Designing a minibinder against a MYM-type domain-containing protein from Poribacteria

This site asks a binder to fit two kinds of surface at once: a loop rich in histidine and cysteine, with exposed backbone groups, and a helical face bearing aromatic rings. Covering nonpolar atoms can aid binding, but burying a polar group without a partner costs energy. The target is a MYM-type domain-containing protein from a Poribacteria bacterium. All structures and outcomes here are computer predictions, not measurements.

Target sequence: MAQWEPISDALYATQIHHCDLCGKMLVRRLWRVEYDGKSLKFCDERCEATWFDYWLPRYGKAHGFTSDED

Starting binder: MSEEELEKMKQLIRADLTHAMKHKLEENGFSEFGSNYKSEEEYKRAMRLKIKGMAKYYKKLSPLEKEIAWEFIKENYSEEEFEEFKKMVEEND

Computed backbone of the complex, before any changes:
């Protein structure tokens, strides 16, 4: 499941979110993607696509991912 | 270098940098896929580890790649964190 999720601005947020592909700080909203039992955060669909096309094949095993989803 | 090639290079550098940071964190018992740090102390420790990973990775880059990474880190981390990054790069010089 993938969807836009707003980032709360209540208090001085105890969480600073960074894109799981490019590391950019996420401020207003994030693109949330559930994959392989993990909750991923991206700038947008473009970063998600590059994550699946480049990052996952290259680094996924090192970080405990399997590619056996759907 | 074409605009297309440059943009792809920037994207891949950022992706590789993210891997280096996450790997460094995981070697020390942290996970960014789990989102929340339990305390301010844990957050500060994790941030120092990320900066160490970035500094080590940065030193392996070509001059052009270094320029790209430098501007990215400056833009996406606090001034204090960026100053710490600069110190770590200088110390390992």
């Amino acid at each position: 499941m993938a969807q836009w999720e707003p980032i709360s601005d209540a208090l001085y947020a105890t969480q600073i979110h960074h894109c799981d592909l490019c590391g950019k700080m996420l401020v207003r909203r994030l693109w949330r993607v559930e994959y392989d039992g993990k909750s991923l955060k991206f700038c947008d669909e473009r970063c998600e696509a590059t994550w699946f096309d480049y990052w996952l094949p290259r680094y996924g095993k090192a970080h405990g991912f399997t590619s056996d989803e759907d | 270098m074409s605009e297309e090639e440059l943009e792809k290079m920037k994207q891949l550098i950022r992706a590789d940098l993210t891997h280096a940071m996450k790997h460094k964190l995981e070697e020390n018992g942290f996970s960014e896929f789990g989102s929340n740090y339990k305390s301010e102390e844990e957050y500060k420790r994790a941030m120092r580890l990320k900066i160490k990973g970035m500094a080590k990775y940065y030193k392996k880059l070509s001059p052009l790649e270094k320029e790209i990474a430098w501007e990215f880190i400056k833009e996406n981390y606090s001034e204090e964190e960026f100053e710490e990054f600069k110190k770590m790069v200088e110390e390992n010089d």

Mutations are always in the binder, and the target's residues are identified as such. Each candidate is made from, and compared with, the best design so far, initially the starting binder.

What do Arg14Met and Asp16Glu do in the first helix? Together they are predicted to be damaging. Met14 rests against target Cys22 as arginine did. Asp16 hydrogen-bonds to target Tyr54 and Tyr59, whereas the longer glutamate keeps only the bond to Tyr59, so the acid's reach may matter.

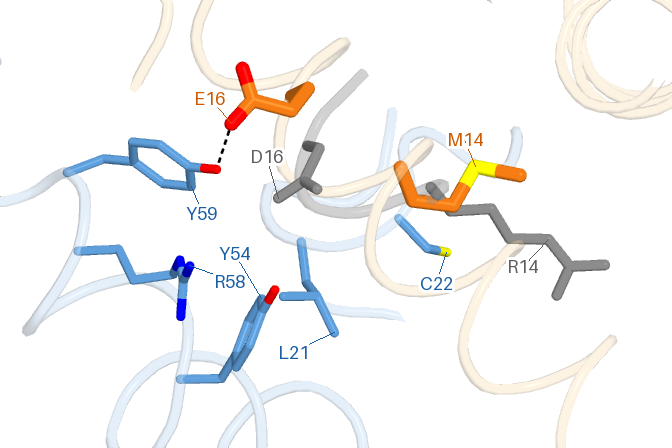
Asp16Glu and Arg14Met near target Cys22, Tyr54 and Tyr59, with old side chains gray, new ones orange and target residues blue. The close-ups each come from a single predicted structure, whose polar contacts are dashed; the description keeps to bonds found in a majority of the models.

How does Arg14Glu fare with the loop mutation Tyr77Pro? The pair is predicted to be neutral and is not kept. Glu14 still touches target Cys22, suggesting that this contact needs no positive charge. Pro77 gives up the tyrosine's contact with target His18, which binder Phe33 now meets.

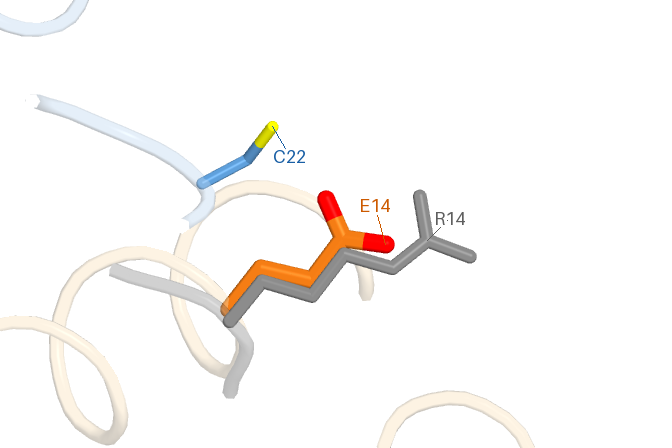
Arg14Glu beside target Cys22.

What follows from Leu12Phe and His19Trp, both in the first helix? Predicted affinity falls sharply, and the binder cannot be placed reliably. Leu12 normally lies against target Tyr54, while His19 nestles among target Trp55, Tyr59 and His63, hydrogen-bonding to the last. Larger rings may crowd this face.

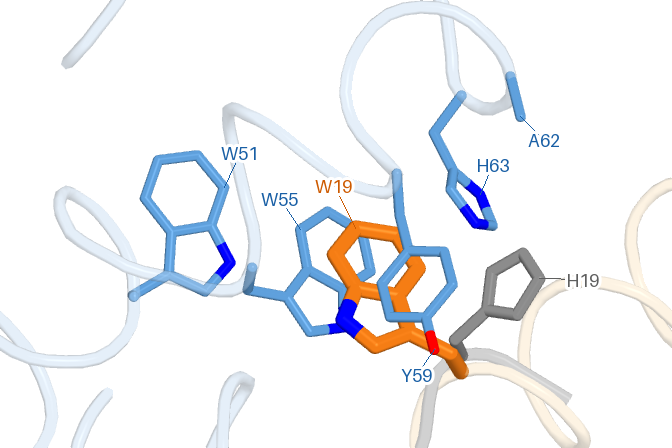
His19Trp laid onto the earlier pose, near target Trp55, Tyr59 and His63.

What about Arg14Met with Thr18Val, a helical turn away? This candidate comes out ahead in the prediction and becomes the best design so far. Met14 keeps the contact with target Cys22. Valine replaces threonine's hydroxyl with a methyl, giving up a hydrogen bond to the backbone of target Leu21 and settling against Leu21 and Cys22. Nonpolar groups plausibly suit this patch, though neither mutation is tested alone.

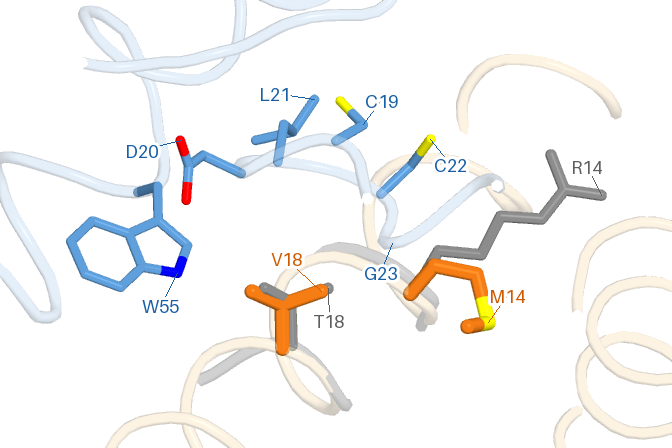
Thr18Val and Arg14Met near target Asp20, Leu21 and Cys22.

How does the first helix respond to Leu12Phe with Ala15Asn? The pair is predicted to be strongly deleterious. Phe12 still meets target Tyr54, and Asn15 meets target Leu21 and Tyr54, but the backbone hydrogen bond from position 15 to target Trp55 disappears. Binder Lys8 and Gln11 also lose their bonds to target Thr50, as though added bulk displaces the helix.

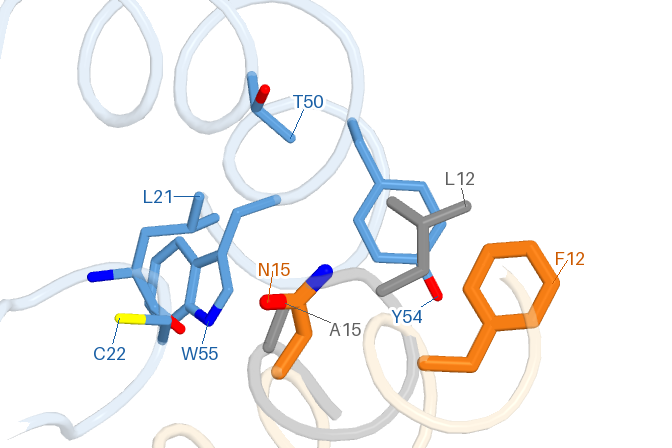
Ala15Asn and Leu12Phe near target Leu21, Tyr54 and Trp55.

What happens with Ser39His in a loop and Lys50Arg in the second helix? The candidate scores far below the best design so far in predicted binding. Position 39 only grazes the target either way. Lys50's hydrogen bond to target His18 gives way to an arginine contact with target Gly23, and the binder shifts, parting Gln11 and Ala15 from target Leu21.

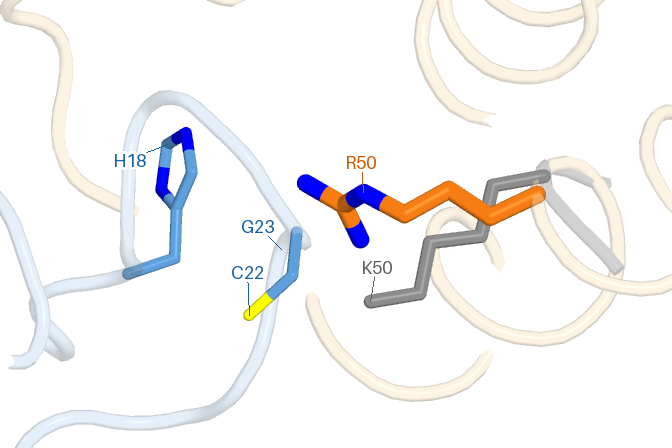
Lys50Arg near target His18, Cys22 and Gly23, with the old binder laid onto the new pose.

What is the effect of Lys8Asp and Glu40Asp, in the first and second helices? They are predicted to be tolerated, with no gain, and are set aside. Position 8 trades a hydrogen bond to target Thr50 for a salt bridge with target Arg46, perhaps an even exchange. Asp40 retains glutamate's bond to target Thr14.

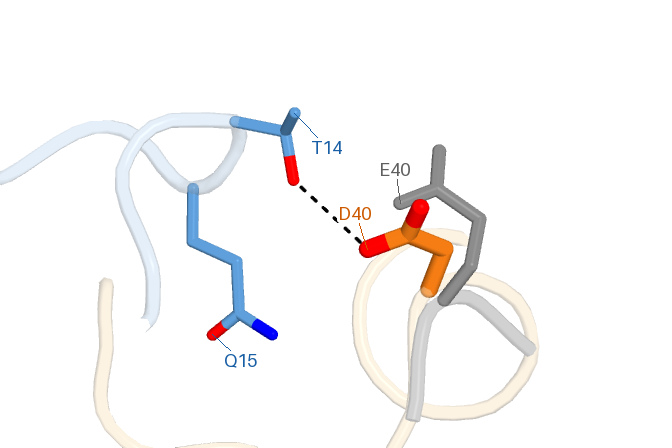
Glu40Asp beside target Thr14 and Gln15.

Where do Phe33Leu in a loop and Asn76Tyr in the third helix lead? Predicted affinity drops steeply, and no dependable arrangement emerges. Phe33 ordinarily covers target His18 and Asp20, while Asn76 touches target Lys24 and bonds backbone to backbone with target Met25. Losing a flat ring or adding a bulky one could each upset the fit.

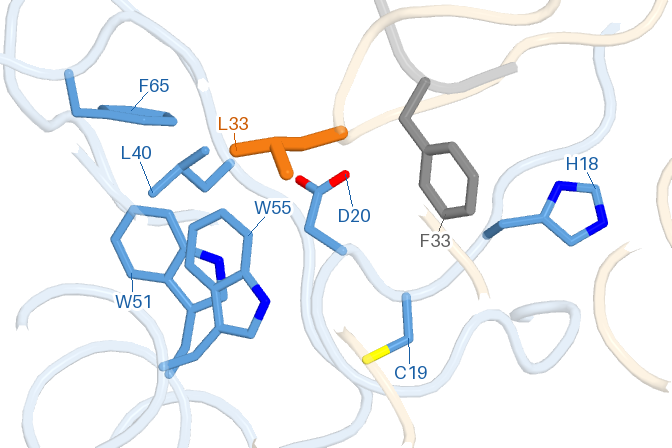
Phe33Leu near target His18, Asp20 and Leu40.

How do His19Phe in the first helix and Asn76Gln in the third compare? They come out behind in the prediction. Gln76 preserves asparagine's contacts. Phe19 occupies the same aromatic cluster as histidine but, lacking ring nitrogens, cannot hydrogen-bond to target His63, which may explain the decline.

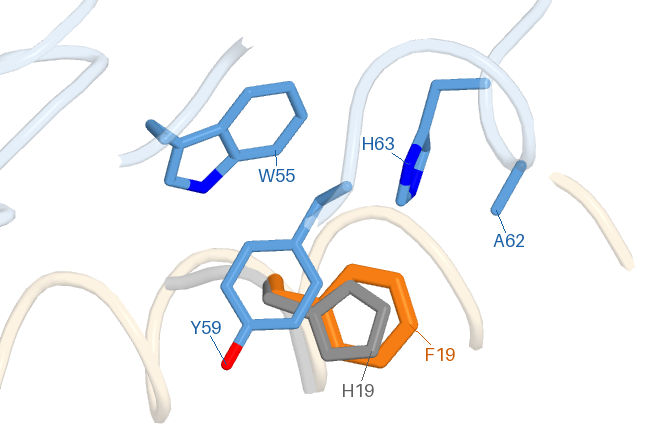
His19Phe among target Trp55, Tyr59 and His63.

What do Lys8Glu and Met14Trp bring to the first helix? Predicted affinity falls. Glu8 loses the bond to target Thr50 and finds no lasting partner. Trp14 reaches past target Cys22 to Lys24, but binder Phe33 and Tyr37 lose backbone bonds to target Lys41 and Gln15. The big ring may disturb the binder's seating.

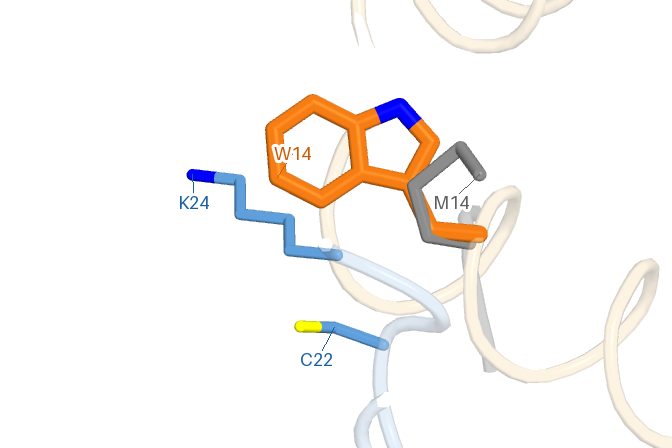
Met14Trp beside target Cys22 and Lys24.

How does Phe33Tyr in the loop combine with Glu81Ala in the fourth helix? The prediction is essentially unchanged, so neither is kept. Tyr33 moves from target His18 and Asp20 to target Lys38, Leu40 and Phe65, and Ala81 forfeits a hydrogen bond to target His18. New bonds from binder Gly34 and Asn36 may compensate.

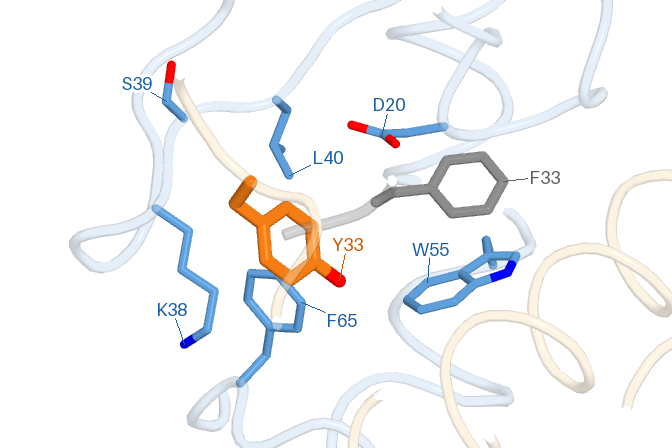
Phe33Tyr near target Lys38, Leu40 and Phe65, with the old binder laid onto the new pose.

What comes of Asp16Leu in the first helix with Tyr77Asn in a loop? They are predicted to be severely damaging, leaving the binder's position uncertain. Leucine cannot make Asp16's hydrogen bonds to target Tyr54 and Tyr59. Tyr77 had touched target His18 and Gly23, but its earlier replacement by proline was tolerated, so suspicion falls more on the lost acid.

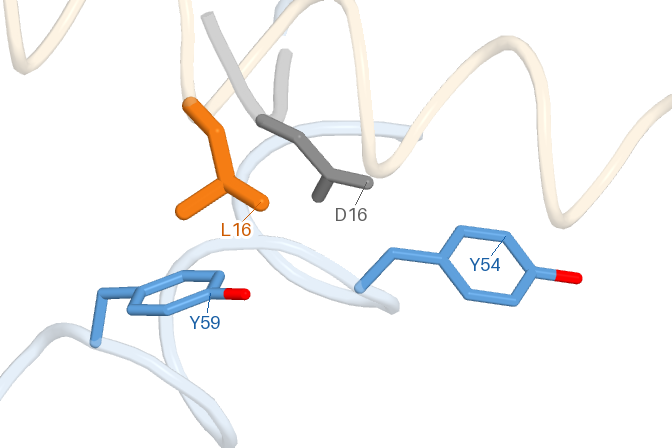
Asp16Leu beside target Tyr54 and Tyr59.

And Lys8Gln with Met14Trp? This pair is predicted to be deleterious. Gln8 loses the bond to target Thr50 and only brushes target Arg46. Trp14 again spans target Cys22 and Lys24, and the same backbone bonds vanish. The repetition implicates tryptophan, although both candidates also remove Lys8.

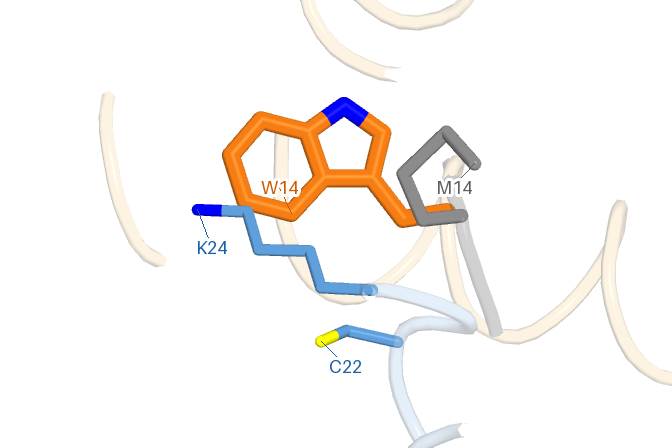
Met14Trp near target Cys22 and Lys24.

What if Leu12Phe accompanies His19Phe? The candidate finishes far behind in the prediction. Phe12 stays on target Tyr54, and Phe19 extends to target Ala62 but lacks the bond to target His63. Every candidate carrying Phe12 has fared much worse, which suggests a poor fit, though its own contact does not show why.

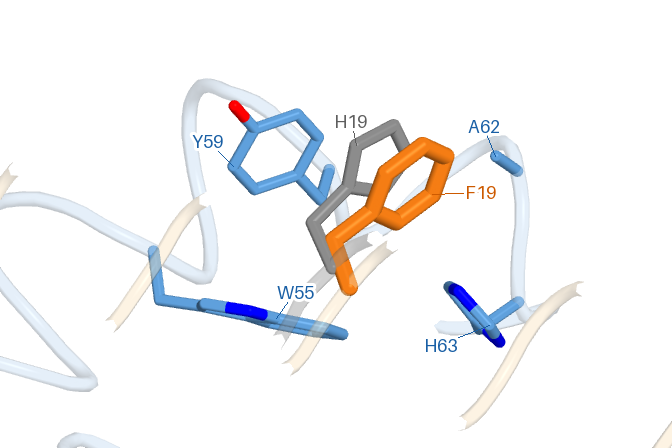
His19Phe among target Trp55, Tyr59, Ala62 and His63.

How do Ala15Met in the first helix and Phe72Leu in the third perform? Predicted affinity declines. Met15 adds side-chain contact with target Trp55 and Tyr59, yet binder Lys8 and Gln11 lose their bonds to target Thr50, as happened with Asn15. Leu72 also abandons phenylalanine's contacts with target Cys22 and Lys24, so either change could be responsible.

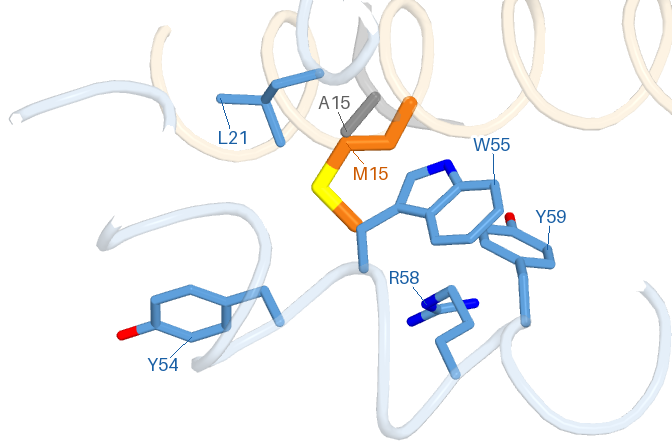
Ala15Met near target Leu21, Tyr54, Trp55 and Tyr59.

What do Met14Lys and Val18Ala do in the first helix? They are predicted to be damaging. Lys14 leaves target Cys22 and approaches target Arg46, whose like charge could repel it. The smaller Ala18 keeps target Leu21 but no longer reaches Cys22. With this patch less well covered, the binder shifts.

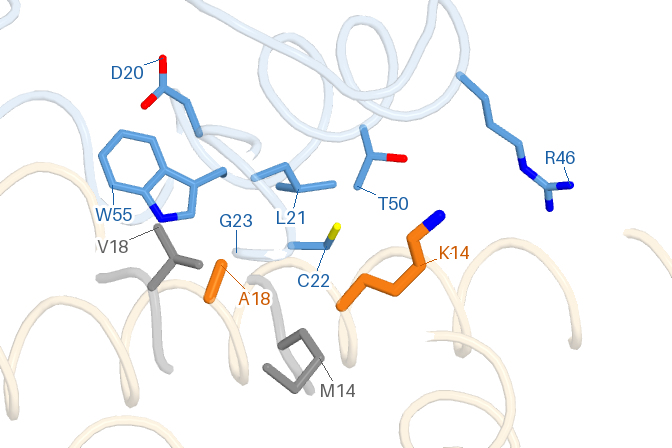
Val18Ala and Met14Lys near target Leu21, Cys22 and Arg46.

What about Val18Trp in the first helix with Phe72Asp in the third? The pair comes out behind in the prediction. Trp18 spreads along the target loop and hydrogen-bonds to the backbone of Cys19, but leaves Leu21. Asp72 loses touch with target Cys22 and Lys24. The new contacts apparently do not repay the lost packing.

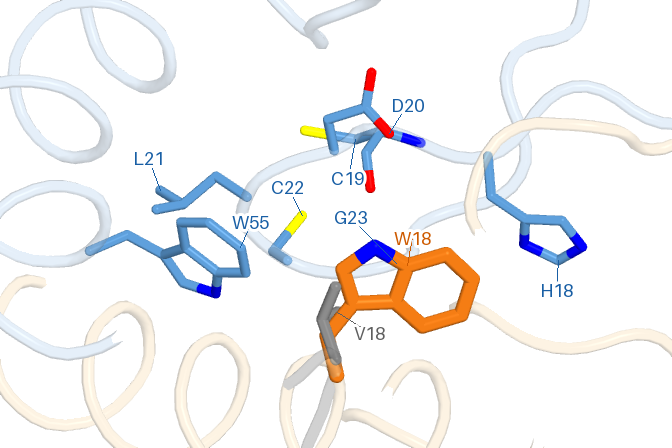
Val18Trp near target Cys19, Asp20, Leu21 and Cys22.

How do His23Glu in the first helix and Gly34Ser in the loop fare? They are predicted to be beneficial, and both are carried forward. Position 23 only skims target His63 before and after. Where glycine made little contact, Ser34 lies against target His17 and His18 and hydrogen-bonds to the His18 backbone and to target Lys41. Binder Ser35 also gains a bond to Lys41, while Phe33 loses one. This polar network is the likelier source of the gain, though the mutations are not separated.

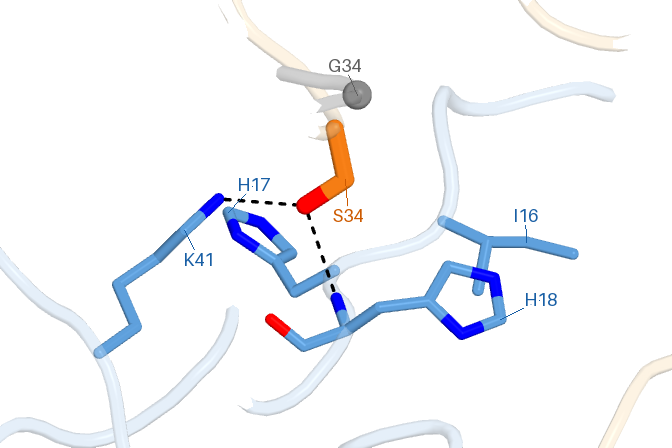
Gly34Ser near target His17, His18 and Lys41.

What results from Ser35Gly in that loop with Lys50Arg in the second helix? Predicted affinity falls. Position 50 stays marginal, close to target His18. Gly35 gains a backbone bond to target Ile16 but loses serine's bonds to target His17 and Lys41, and binder Asn36 and Tyr37 release target Gln15. The hydroxyl probably helps anchor the loop.

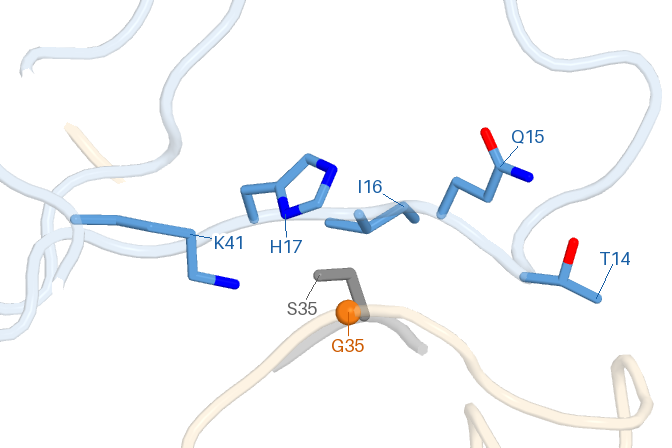
Ser35Gly near target Gln15, Ile16, His17 and Lys41.

The best design overall carries Arg14Met, Thr18Val, His23Glu and Gly34Ser. It is predicted to bind far better than the starting binder, with a confidently modelled interface.

Final binder: MSEEELEKMKQLIMADLVHAMKEKLEENGFSEFSSNYKSEEEYKRAMRLKIKGMAKYYKKLSPLEKEIAWEFIKENYSEEEFEEFKKMVEEND

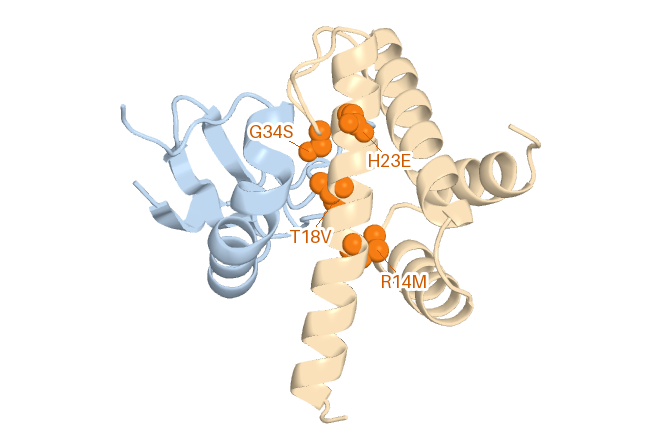
The final complex, with the target pale blue, the binder pale orange and side chains that differ from the start as orange spheres.

The predictions favor a closely seated first helix, with Leu12 and a small Ala15 against target Tyr54, and medium-sized nonpolar Met14 and Val18 over the target's Leu21 and Cys22 patch. They favor precise polar partners alongside: Gln11 for target Thr50, a short acid at 16 for target Tyr54 and Tyr59, and histidine at 19 for target His63. Binder Lys22 and Glu26, never varied, pair with target Asp20 and His63.

Along the target's loop, the predictions favor serines at binder positions 34 and 35, bonding around target His17, His18 and Lys41, and aromatic rings at 33 and 72. Binder positions 8, 40, 77 and 81 appear more forgiving. Since all mutations came in pairs, individual preferences remain inferences, but the predictions argue against extra bulk at 12, 15 and 19, tryptophan at 14 or 18, a positive charge placed near target Arg46, and removing the hydrogen bonds at 16, 19 or 35.